Client: My target is the AraC family ligand binding domain-containing protein from Streptomyces scopuliridis.

Target sequence: MQDESSVNYADPDIWLTLAAAASAHPPRVTPFASWVQCESGWAWRRRLPDFDLWAVTSGNGVARLAGKSIRVLAGTVLMLRPGDEVDIDQDENDRLHVGYCHYDYRNRPAARLLAPRVVSLTERRA

Starting antibody Fv: VH: EVQLQQSGAELVRAGSSVKMSCKASGYSFTNSIINWVKQRPGQGLEWIGYIFPGNGDTKYNEKFKGKTTLTVDKSSSTAYMQLRSLTSEDSAVYFCARKFPMDSPGDMDYWGQGTTLTVSS VL: DISMTQGTSSLSARLGDRVTISCRASQDIYDYLNWYQQKPDGTVSLLIYYADNLESGVPSRFSGSGSGTDYSLTISTLEQEDIATYFCQQTYEEVLTFGGGTKLEIK

Predicted structure:
């Protein structure tokens, strides 16, 4: 697995390479992409066996991932990977609403080029 | 305080059908799947299938297709399993179990107390 | 289907013993392996997920290990409340399968 620190995600060619890899070797999406309003006292501490696209639609929290603290808020997307130790807490005064979608490659190795761990989407209200 | 409360023990005749229930509380029912598991002495645990209450999607172990039907009632936060054409092989304890929210489907973090089914001739 | 084999169906040990329960898969399951405890009253709880991760609230005397086809559950210091049947489960395939169980008793 390529070390993430050597990849320049600001280079648009990286995103073309990621898209091509996904088209050539699509992952298996596990059932139950879903959305969750996190209840009071919610925290998520888990070591993942698979990939997970984890996206915040509202609320605030902090994710501790790969040795870094990352603020999560509306528009934040975490691209979680097998073996990640996820440690996420929410702001109890502004609780998280999140979507998630697990996927894997079963017996096939993942593409050597990985998506960035964090993607920030611009949120615009109509 | 996640809870899965299953319906009481059933004594039914061979050839008939039974429908047992699993009432969920303490979490968002539509955001997590419910698995069903059969336990017979000497055969251990067998996975029957799951249902996702959010959209009604099901997956069945092939051994139980034709035998079982999984449904939900969102308004009462209750999952149901119907077994038909009952035989003595269906005598077992049946569990419902939810997957951990945001986790992979196979992780069953909370289990109901089980429903004992006895099929008489 | 992936078959899961627990070679020992019943095990007796003394309080304070180190106990190891084995589980073998019919193929590589890439650490997609859980352990469950079923108490004598029939209640079932998750102990270990993804081979070696302790579920929240489970005592630290429990641990999981293994890789490939061979996995183990270890209780470092056996206590009275650990009387139970222990099941492994693979979660690699959509058709989930369990081991036959190992009943643990205190002698």
């Amino acid at each position: 697995m390529q070390d993430e620190s050597s990849v320049n995600y600001a280079d648009p060619d990286i995103w073309l390479t990621l898209a091509a890899a996904a088209s050539a070797h699509p992952p298996r999406v596990t059932p139950f992409a879903s959305w969750v309003q996190c209840e009071s006292g919610w925290a998520w501490r888990r070591r993942l066996p698979d990939f997970d696209l984890w996206a915040v639609t509202s609320g605030n929290g902090v994710a501790r991932l790969a040795g870094k603290s990352i603020r999560v808020l509306a528009g934040t997307v975490l691209m979680l990977r097998p073996g990640d130790e996820v440690d996420i807490d929410q702001d109890e005064n502004d609780r998280l609403h999140v979507g998630y979608c697990h996927y894997d490659y079963r017996n096939r190795p993942a593409a050597r080029l990985l998506a960035p761990r964090v993607v920030s989407l611009t949120e615009r209200r109509a | 305080e996640v809870q899965l409360q299953q319906s009481g023990a059933e004594l039914v005749r061979a050839g008939s059908s039974v429908k047992m229930s699993c009432k969920a509380s303490g979490y968002s029912f539509t955001n997590s799947i419910i698995n069903w598991v059969k336990q017979r002495p000497g055969q251990g645990l067998e996975w029957i299938g799951y249902i996702f209450p959010g959209n009604g999607d099901t997956k069945y172990n092939e051994k139980f297709k034709g035998k079982t039907t999984l449904t939900v009632d969102k308004s009462s936060s209750t999952a149901y399993m119907q077994l038909r054409s009952l035989t003595s092989e269906d005598s077992a304890v049946y569990f419902c179990a939810r997957k951990f929210p945001m986790d992979s489907p196979g992780d069953m973090d909370y289990w109901g107390q089980g429903t004992t089914l006895t099929v008489s001739s | 289907d992936i078959s899961m084999t627990q070679g020992t169906s019943s095990l007796s040990a003394r309080l304070g013993d180190r106990v190891t329960i084995s589980c073998r898969a019919s193929q590589d399951i890439y650490d997609y392996l859980n352990w469950y405890q079923q108490k004598p009253d029939g209640t079932v709880s998750l102990l270990i997920y993804y081979a070696d991760n302790l579920e929240s609230g489970v005592p630290s005397r429990f641990s999981g290990s293994g890789s490939g086809t061979d996995y183990s559950l270890t209780i470092s210091t056996l206590e009275q409340e650990d009387i139970a049947t222990y099941f492994c489960q693979q979660t690699y395939e959509e058709v989930l399968t369990f081991g036959g169980g190992t009943k643990l008793e205190i002698k």

Consultant: Every structure and effect here comes from comparing computed models, not from measurement.

Client: Numbering each chain sequentially, I claim the LC N53S variant and the starting design bind about equally. True or false?

Consultant: False; the variant is predicted to bind better. In CDR-L2, LC Asn53 rests against target Arg47, whereas serine hydrogen-bonds to it. The small hydroxyl may suit that arginine better. This becomes the parent sequence.

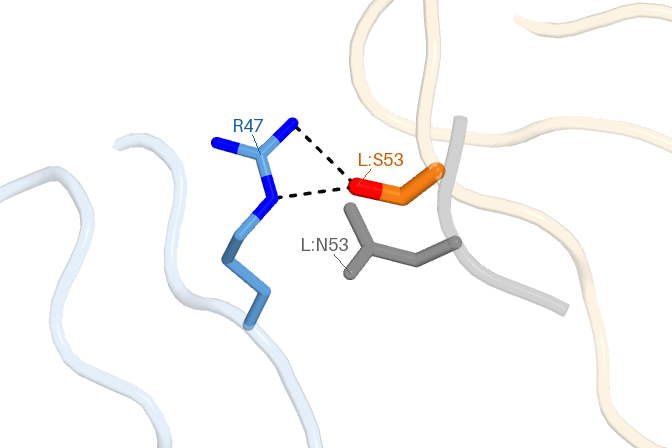
LC N53S beside target Arg47, with the old side chain gray, the new one orange and the target's residues blue. Dashes in these pictures mark polar contacts in a single prediction; the discussion ignores those that don't recur across predictions.

Client: What does HC D103T do to the interaction?

Consultant: It loosens the predicted interaction. HC Asp103, in CDR-H3, makes a salt bridge with target Arg46 and hydrogen-bonds to Trp44 and His102. Threonine only leans on Arg46, so those polar bonds seem to go unreplaced here. The parent sequence stays.

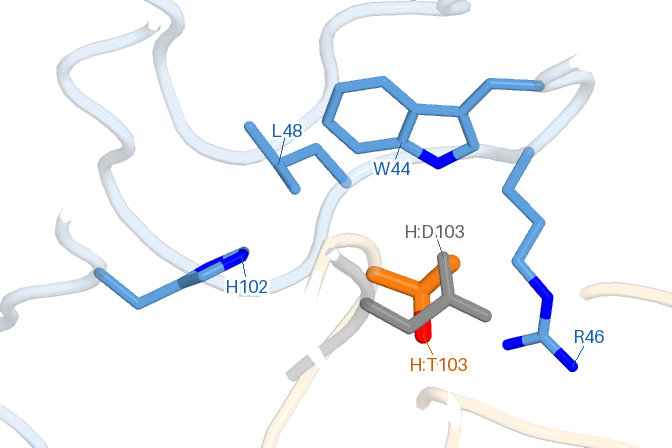
HC D103T with target Trp44, Arg46 and His102.

Client: Can I order LC E93D without worrying about losing binding?

Consultant: Yes, predicted binding holds steady. In CDR-L3, glutamate grazes target Arg28, and the shorter aspartate grazes target Arg106. Neither acid seems to contribute much, and the edit is not kept.

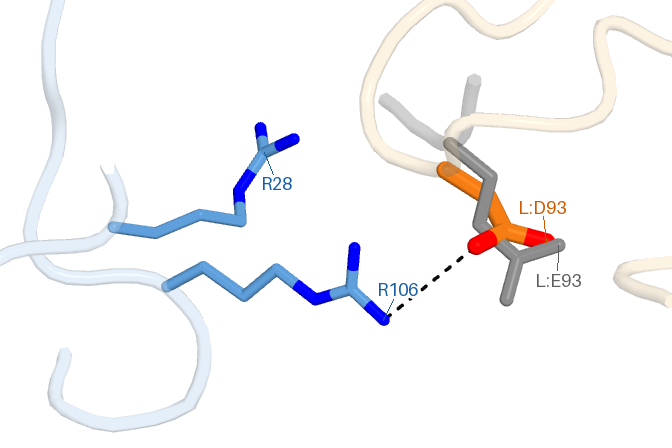
LC E93D near target Arg28 and Arg106.

Client: The LC Y92F variant and the parent sequence bind about equally. True or false?

Consultant: True, in the models. The backbone hydrogen bond to target Arg28 survives, while the ring shifts from that residue to target Arg106. The hydroxyl looks dispensable, but tyrosine stays.

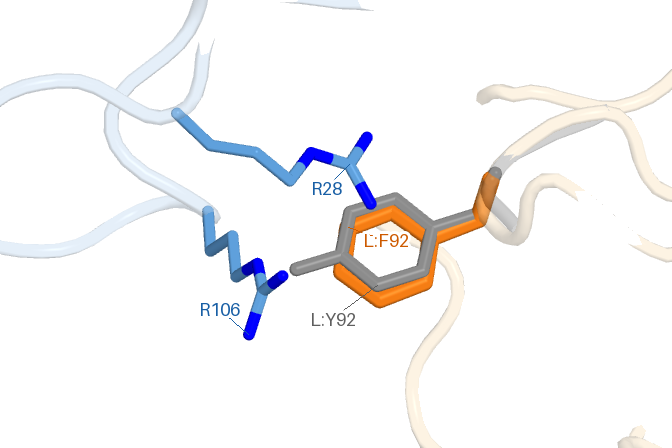
LC Y92F with target Arg28 and Arg106.

Client: Say what HC S28T + D57L does to the interaction.

Consultant: It is predicted to tighten it. In CDR-H1, HC Ser28 simply touches target Glu39, while threonine hydrogen-bonds to it through both side chain and backbone. In CDR-H2, HC Asp57 has no lasting contact, but leucine lies against the nonpolar ring of target Pro31. Either could help, and both are carried forward.

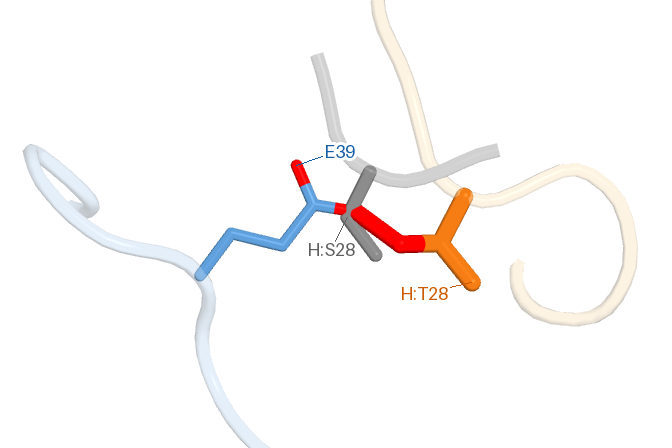
HC S28T beside target Glu39.

Client: Can I safely order HC I33V + G56D + D103T with LC E93D?

Consultant: Yes, binding is expected to improve, and all four join the parent sequence. HC Val33 keeps isoleucine's contact with target Phe32, while HC Asp56 and LC Asp93 make little or no contact. HC Thr103 gives up the salt bridge but now sits against target Trp42 and Trp44, with backbone hydrogen bonds to Trp44 and Arg46. HC Ser104 also bonds to Arg46. A resettled loop may explain why threonine is tolerated this time, though no single edit can take the credit.

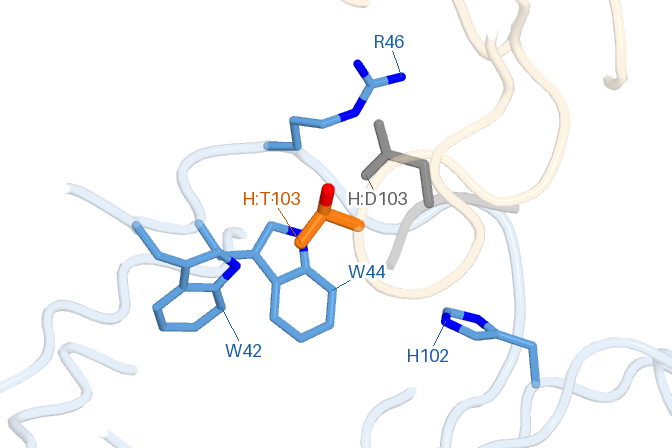
HC D103T with target Trp42, Trp44, Arg46 and His102.

Client: I claim HC T28E + S104H with LC Y32F + S53D leaves binding about equal. True or false?

Consultant: False; predicted binding is far worse. Without its hydroxyl, LC Phe32 in CDR-L1 loses tyrosine's hydrogen bonds to target Asp104, Arg108 and the Pro49 backbone. HC His104 bonds to target Asp50 instead of Arg46, and HC Pro101 loses its contacts with target Phe32, Tyr100 and His102. HC Glu28 keeps the backbone bond to target Glu39, and LC Asp53 gains a salt bridge with target Arg47. The losses apparently dominate, so none is kept.

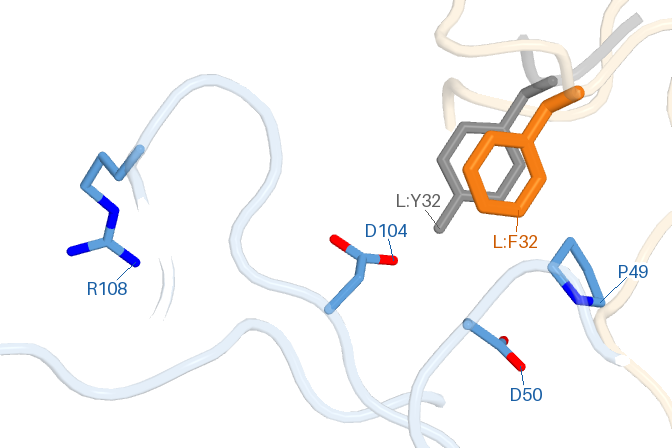
LC Y32F with target Pro49, Asp50, Asp104 and Arg108.

Client: How does HC V33L with LC Y30K + Y50F affect the interaction?

Consultant: It loosens it greatly in the models. LC Tyr30 lies against target Arg108 and makes a backbone bond to it; lysine, sharing arginine's charge, finds no stable contact. LC Phe50 still covers target Arg47 and Pro49 but cannot hydrogen-bond to Arg108. HC Leu33 still meets target Phe32, though HC Pro101 no longer does. Releasing Arg108 is one plausible cause. The parent sequence stays.

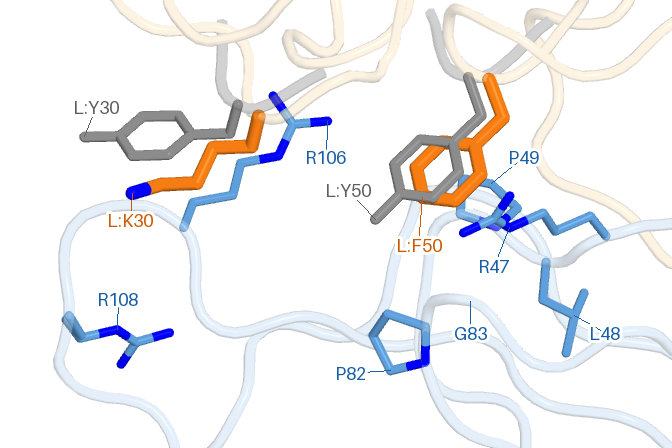
LC Y50F + Y30K with target Arg47, Pro49 and Arg108.

Client: Can I order HC S104D without risking binding?

Consultant: No, predicted binding drops sharply. Serine hydrogen-bonds to target Arg46, but aspartate ends up close to target Asp50, like charge against like. Repulsion probably displaces the loop, since HC Pro101 also lets go of target Phe32 and His102. Serine stays.

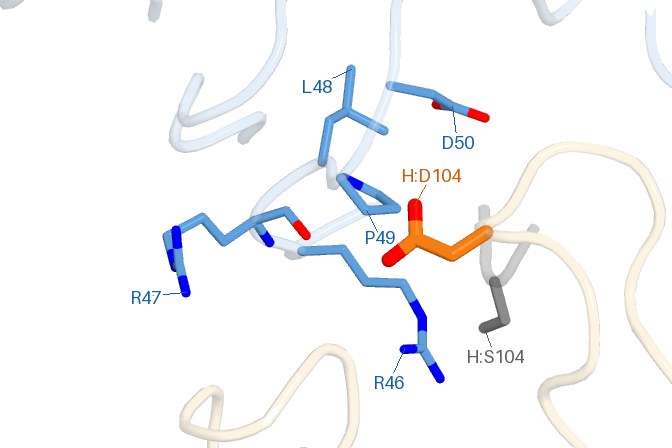
HC S104D with target Arg46 and Asp50.

Client: HC F52W + G54P + G106R binds about as well as the parent sequence. True or false?

Consultant: False; it is predicted to bind better. The larger HC Trp52 keeps target Phe32 and also reaches Ser34. HC Pro54, like the glycine, has no steady contact. HC Arg106 turns an unengaged CDR-H3 position into salt bridges with target Asp50 and Asp104, plus contact with Pro49, despite target Arg28 nearby. Matching that acidic patch plausibly helps, though the edits are not separated. All three are carried forward.

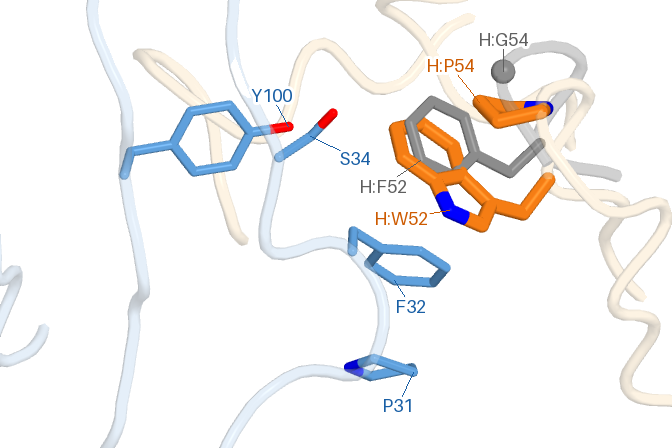
HC F52W + G54P with target Phe32 and Ser34.

Client: Say what HC K99V does.

Consultant: Nothing notable; the modelled interaction holds. Lysine's long chain reaches target Phe32, and valine falls short. HC Ser104 also loses its bond to target Arg46, while HC Thr103 gains target Trp42. The lysine contact seems expendable, but the edit is not kept.

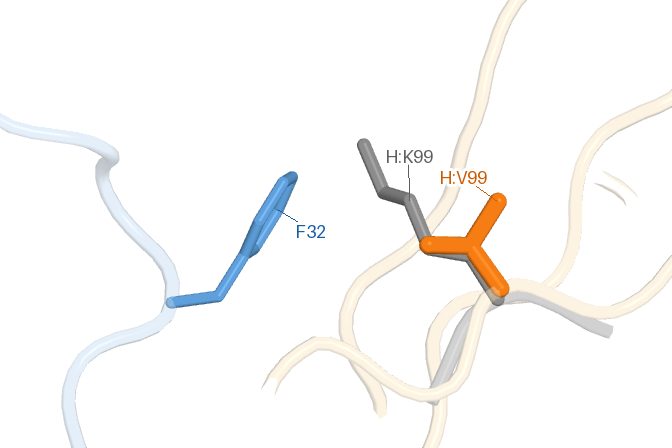
HC K99V near target Phe32.

Client: Is LC Y32W safe to order?

Consultant: Yes, binding is expected to hold steady. Like tyrosine, tryptophan covers target Pro49 and hydrogen-bonds to its backbone, and it also touches target Asp104. Either ring bearing a hydrogen-bond donor seems to serve. Tyrosine stays.

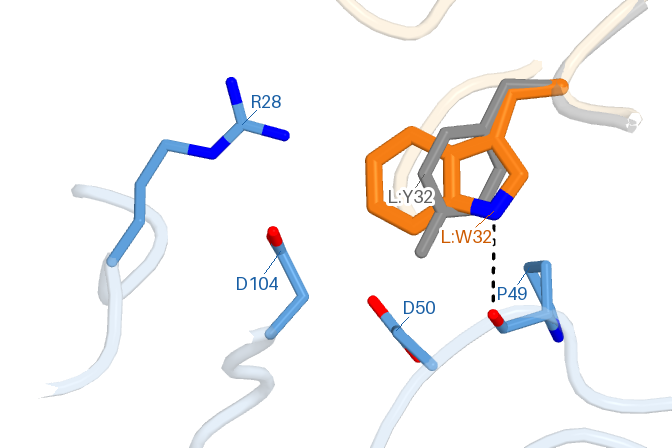
LC Y32W with target Pro49 and Asp104.

Client: The LC Y50R variant and the parent sequence bind about equally. True or false?

Consultant: False; predicted binding is far worse, and the variant cannot be placed reliably on the target. LC Tyr50 lies across target Arg47, Leu48 and Pro49. Arginine would remove that ring and bring positive charge near Arg47, a likely but unconfirmed cause. It is dropped.

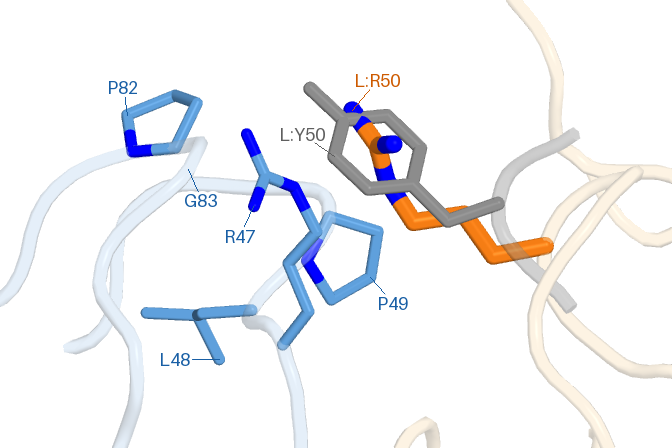
LC Y50R with target Arg47, Leu48 and Pro49.

Client: What does HC V33L + W52F + M102I + T103I do to the interaction?

Consultant: The predicted interaction loosens greatly, with no trustworthy binding arrangement. In the parent sequence, HC Val33 and Trp52 meet target Phe32, HC Met102 nestles among target Val36, Trp42 and Tyr100, and HC Thr103 touches target Trp44. Branched isoleucine may fit poorly where flexible methionine sits, but any of the edits could contribute. None is kept.

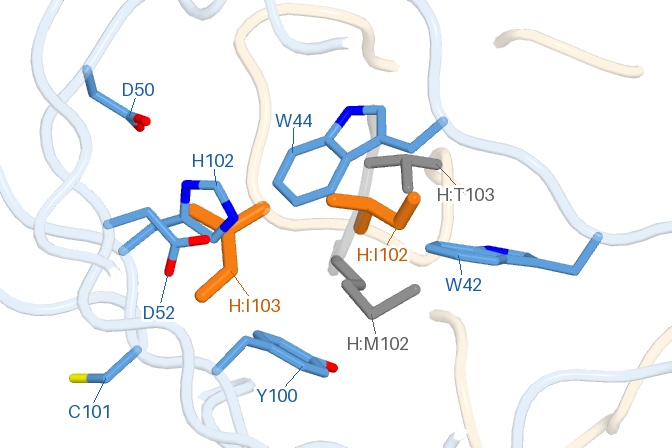
HC M102I + T103I laid onto the parent sequence's pose, with target Trp42, Trp44 and Tyr100.

Client: Can I order HC T103I alone without losing binding?

Consultant: Yes, predicted binding holds. Isoleucine keeps target Trp44 and adds Trp42, with its backbone bond moving from Arg46 to Trp44. Threonine's hydroxyl looks unnecessary, and this edit alone does not explain the previous loss. Threonine stays.

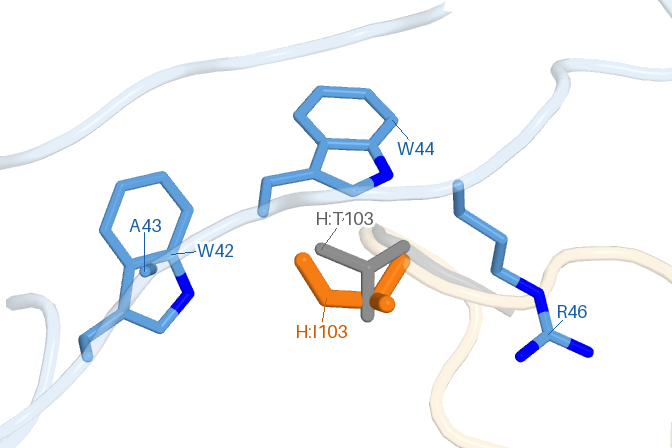
HC T103I with target Trp42, Trp44 and Arg46.

Client: HC F100D leaves binding about equal. True or false?

Consultant: False; the variant is predicted to bind better and becomes the parent sequence. Neither phenylalanine nor aspartate holds a steady target contact at this CDR-H3 position, so the contacts do not explain the gain.

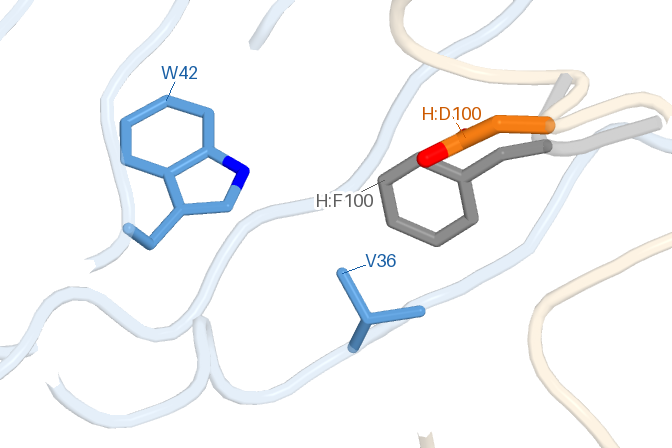
HC F100D with target Val36 and Trp42.

Client: Say what HC V33F + R106Q does to the interaction.

Consultant: It is predicted to loosen it. HC Gln106 keeps target Pro49 but trades the salt bridges with target Asp50 and Asp104 for a hydrogen bond to Asp50. HC Phe33 reaches target Pro31 as well as Phe32, while HC Lys99 and Pro101 lose Phe32. Lost charge pairing, crowding or both could be responsible. Neither edit is kept.

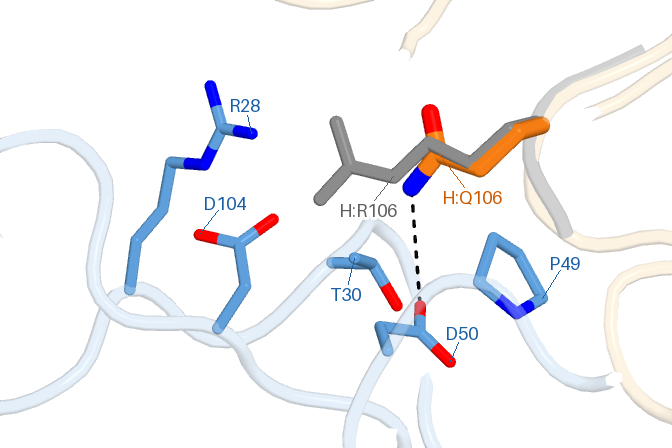
HC R106Q with target Pro49, Asp50 and Asp104.

Client: Which design is best overall?

Consultant: The one with HC S28T + I33V + F52W + G54P + G56D + D57L + F100D + D103T + G106R and LC N53S + E93D. It is predicted to bind far better than the start, with a confidently modelled interface.

Its sequence: VH: EVQLQQSGAELVRAGSSVKMSCKASGYTFTNSVINWVKQRPGQGLEWIGYIWPPNDLTKYNEKFKGKTTLTVDKSSSTAYMQLRSLTSEDSAVYFCARKDPMTSPRDMDYWGQGTTLTVSS VL: DISMTQGTSSLSARLGDRVTISCRASQDIYDYLNWYQQKPDGTVSLLIYYADSLESGVPSRFSGSGSGTDYSLTISTLEQEDIATYFCQQTYDEVLTFGGGTKLEIK

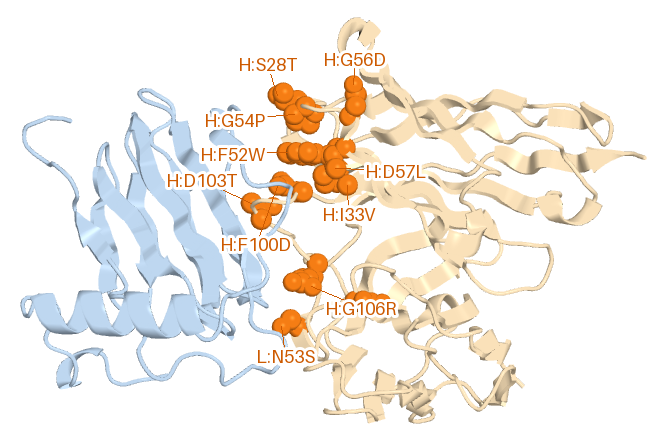
The final complex, with the target pale blue, the binder pale orange and side chains that differ from the start as orange spheres.

Client: What does this target want from a binder?

Consultant: The predictions favor nonpolar cover for target Pro31 and Phe32, from HC Val33, Tyr50, Trp52, Leu57 and Pro101, and HC Met102 among target Val36, Trp42, Trp54 and Tyr100. Threonine or isoleucine suits HC 103 beside target Trp44.

They also favor matched polar partners: HC Arg106 for target Asp50 and Asp104, HC Asp107 and LC Glu55 for target Arg46, small neutral HC Ser104 between those patches, and HC Thr28 for target Glu39. LC Ser53 and the rings at LC 30, 32, 49 and 50 suit the surface around target Arg47, Pro49 and Arg108.

They disfavor an acid at HC 104, arginine at LC 50, and D103T on its own. Enlarging HC Val33, replacing HC Met102 or Arg106, and swapping LC Tyr32 or Tyr50 for phenylalanine also look risky, though that evidence comes only from combined edits.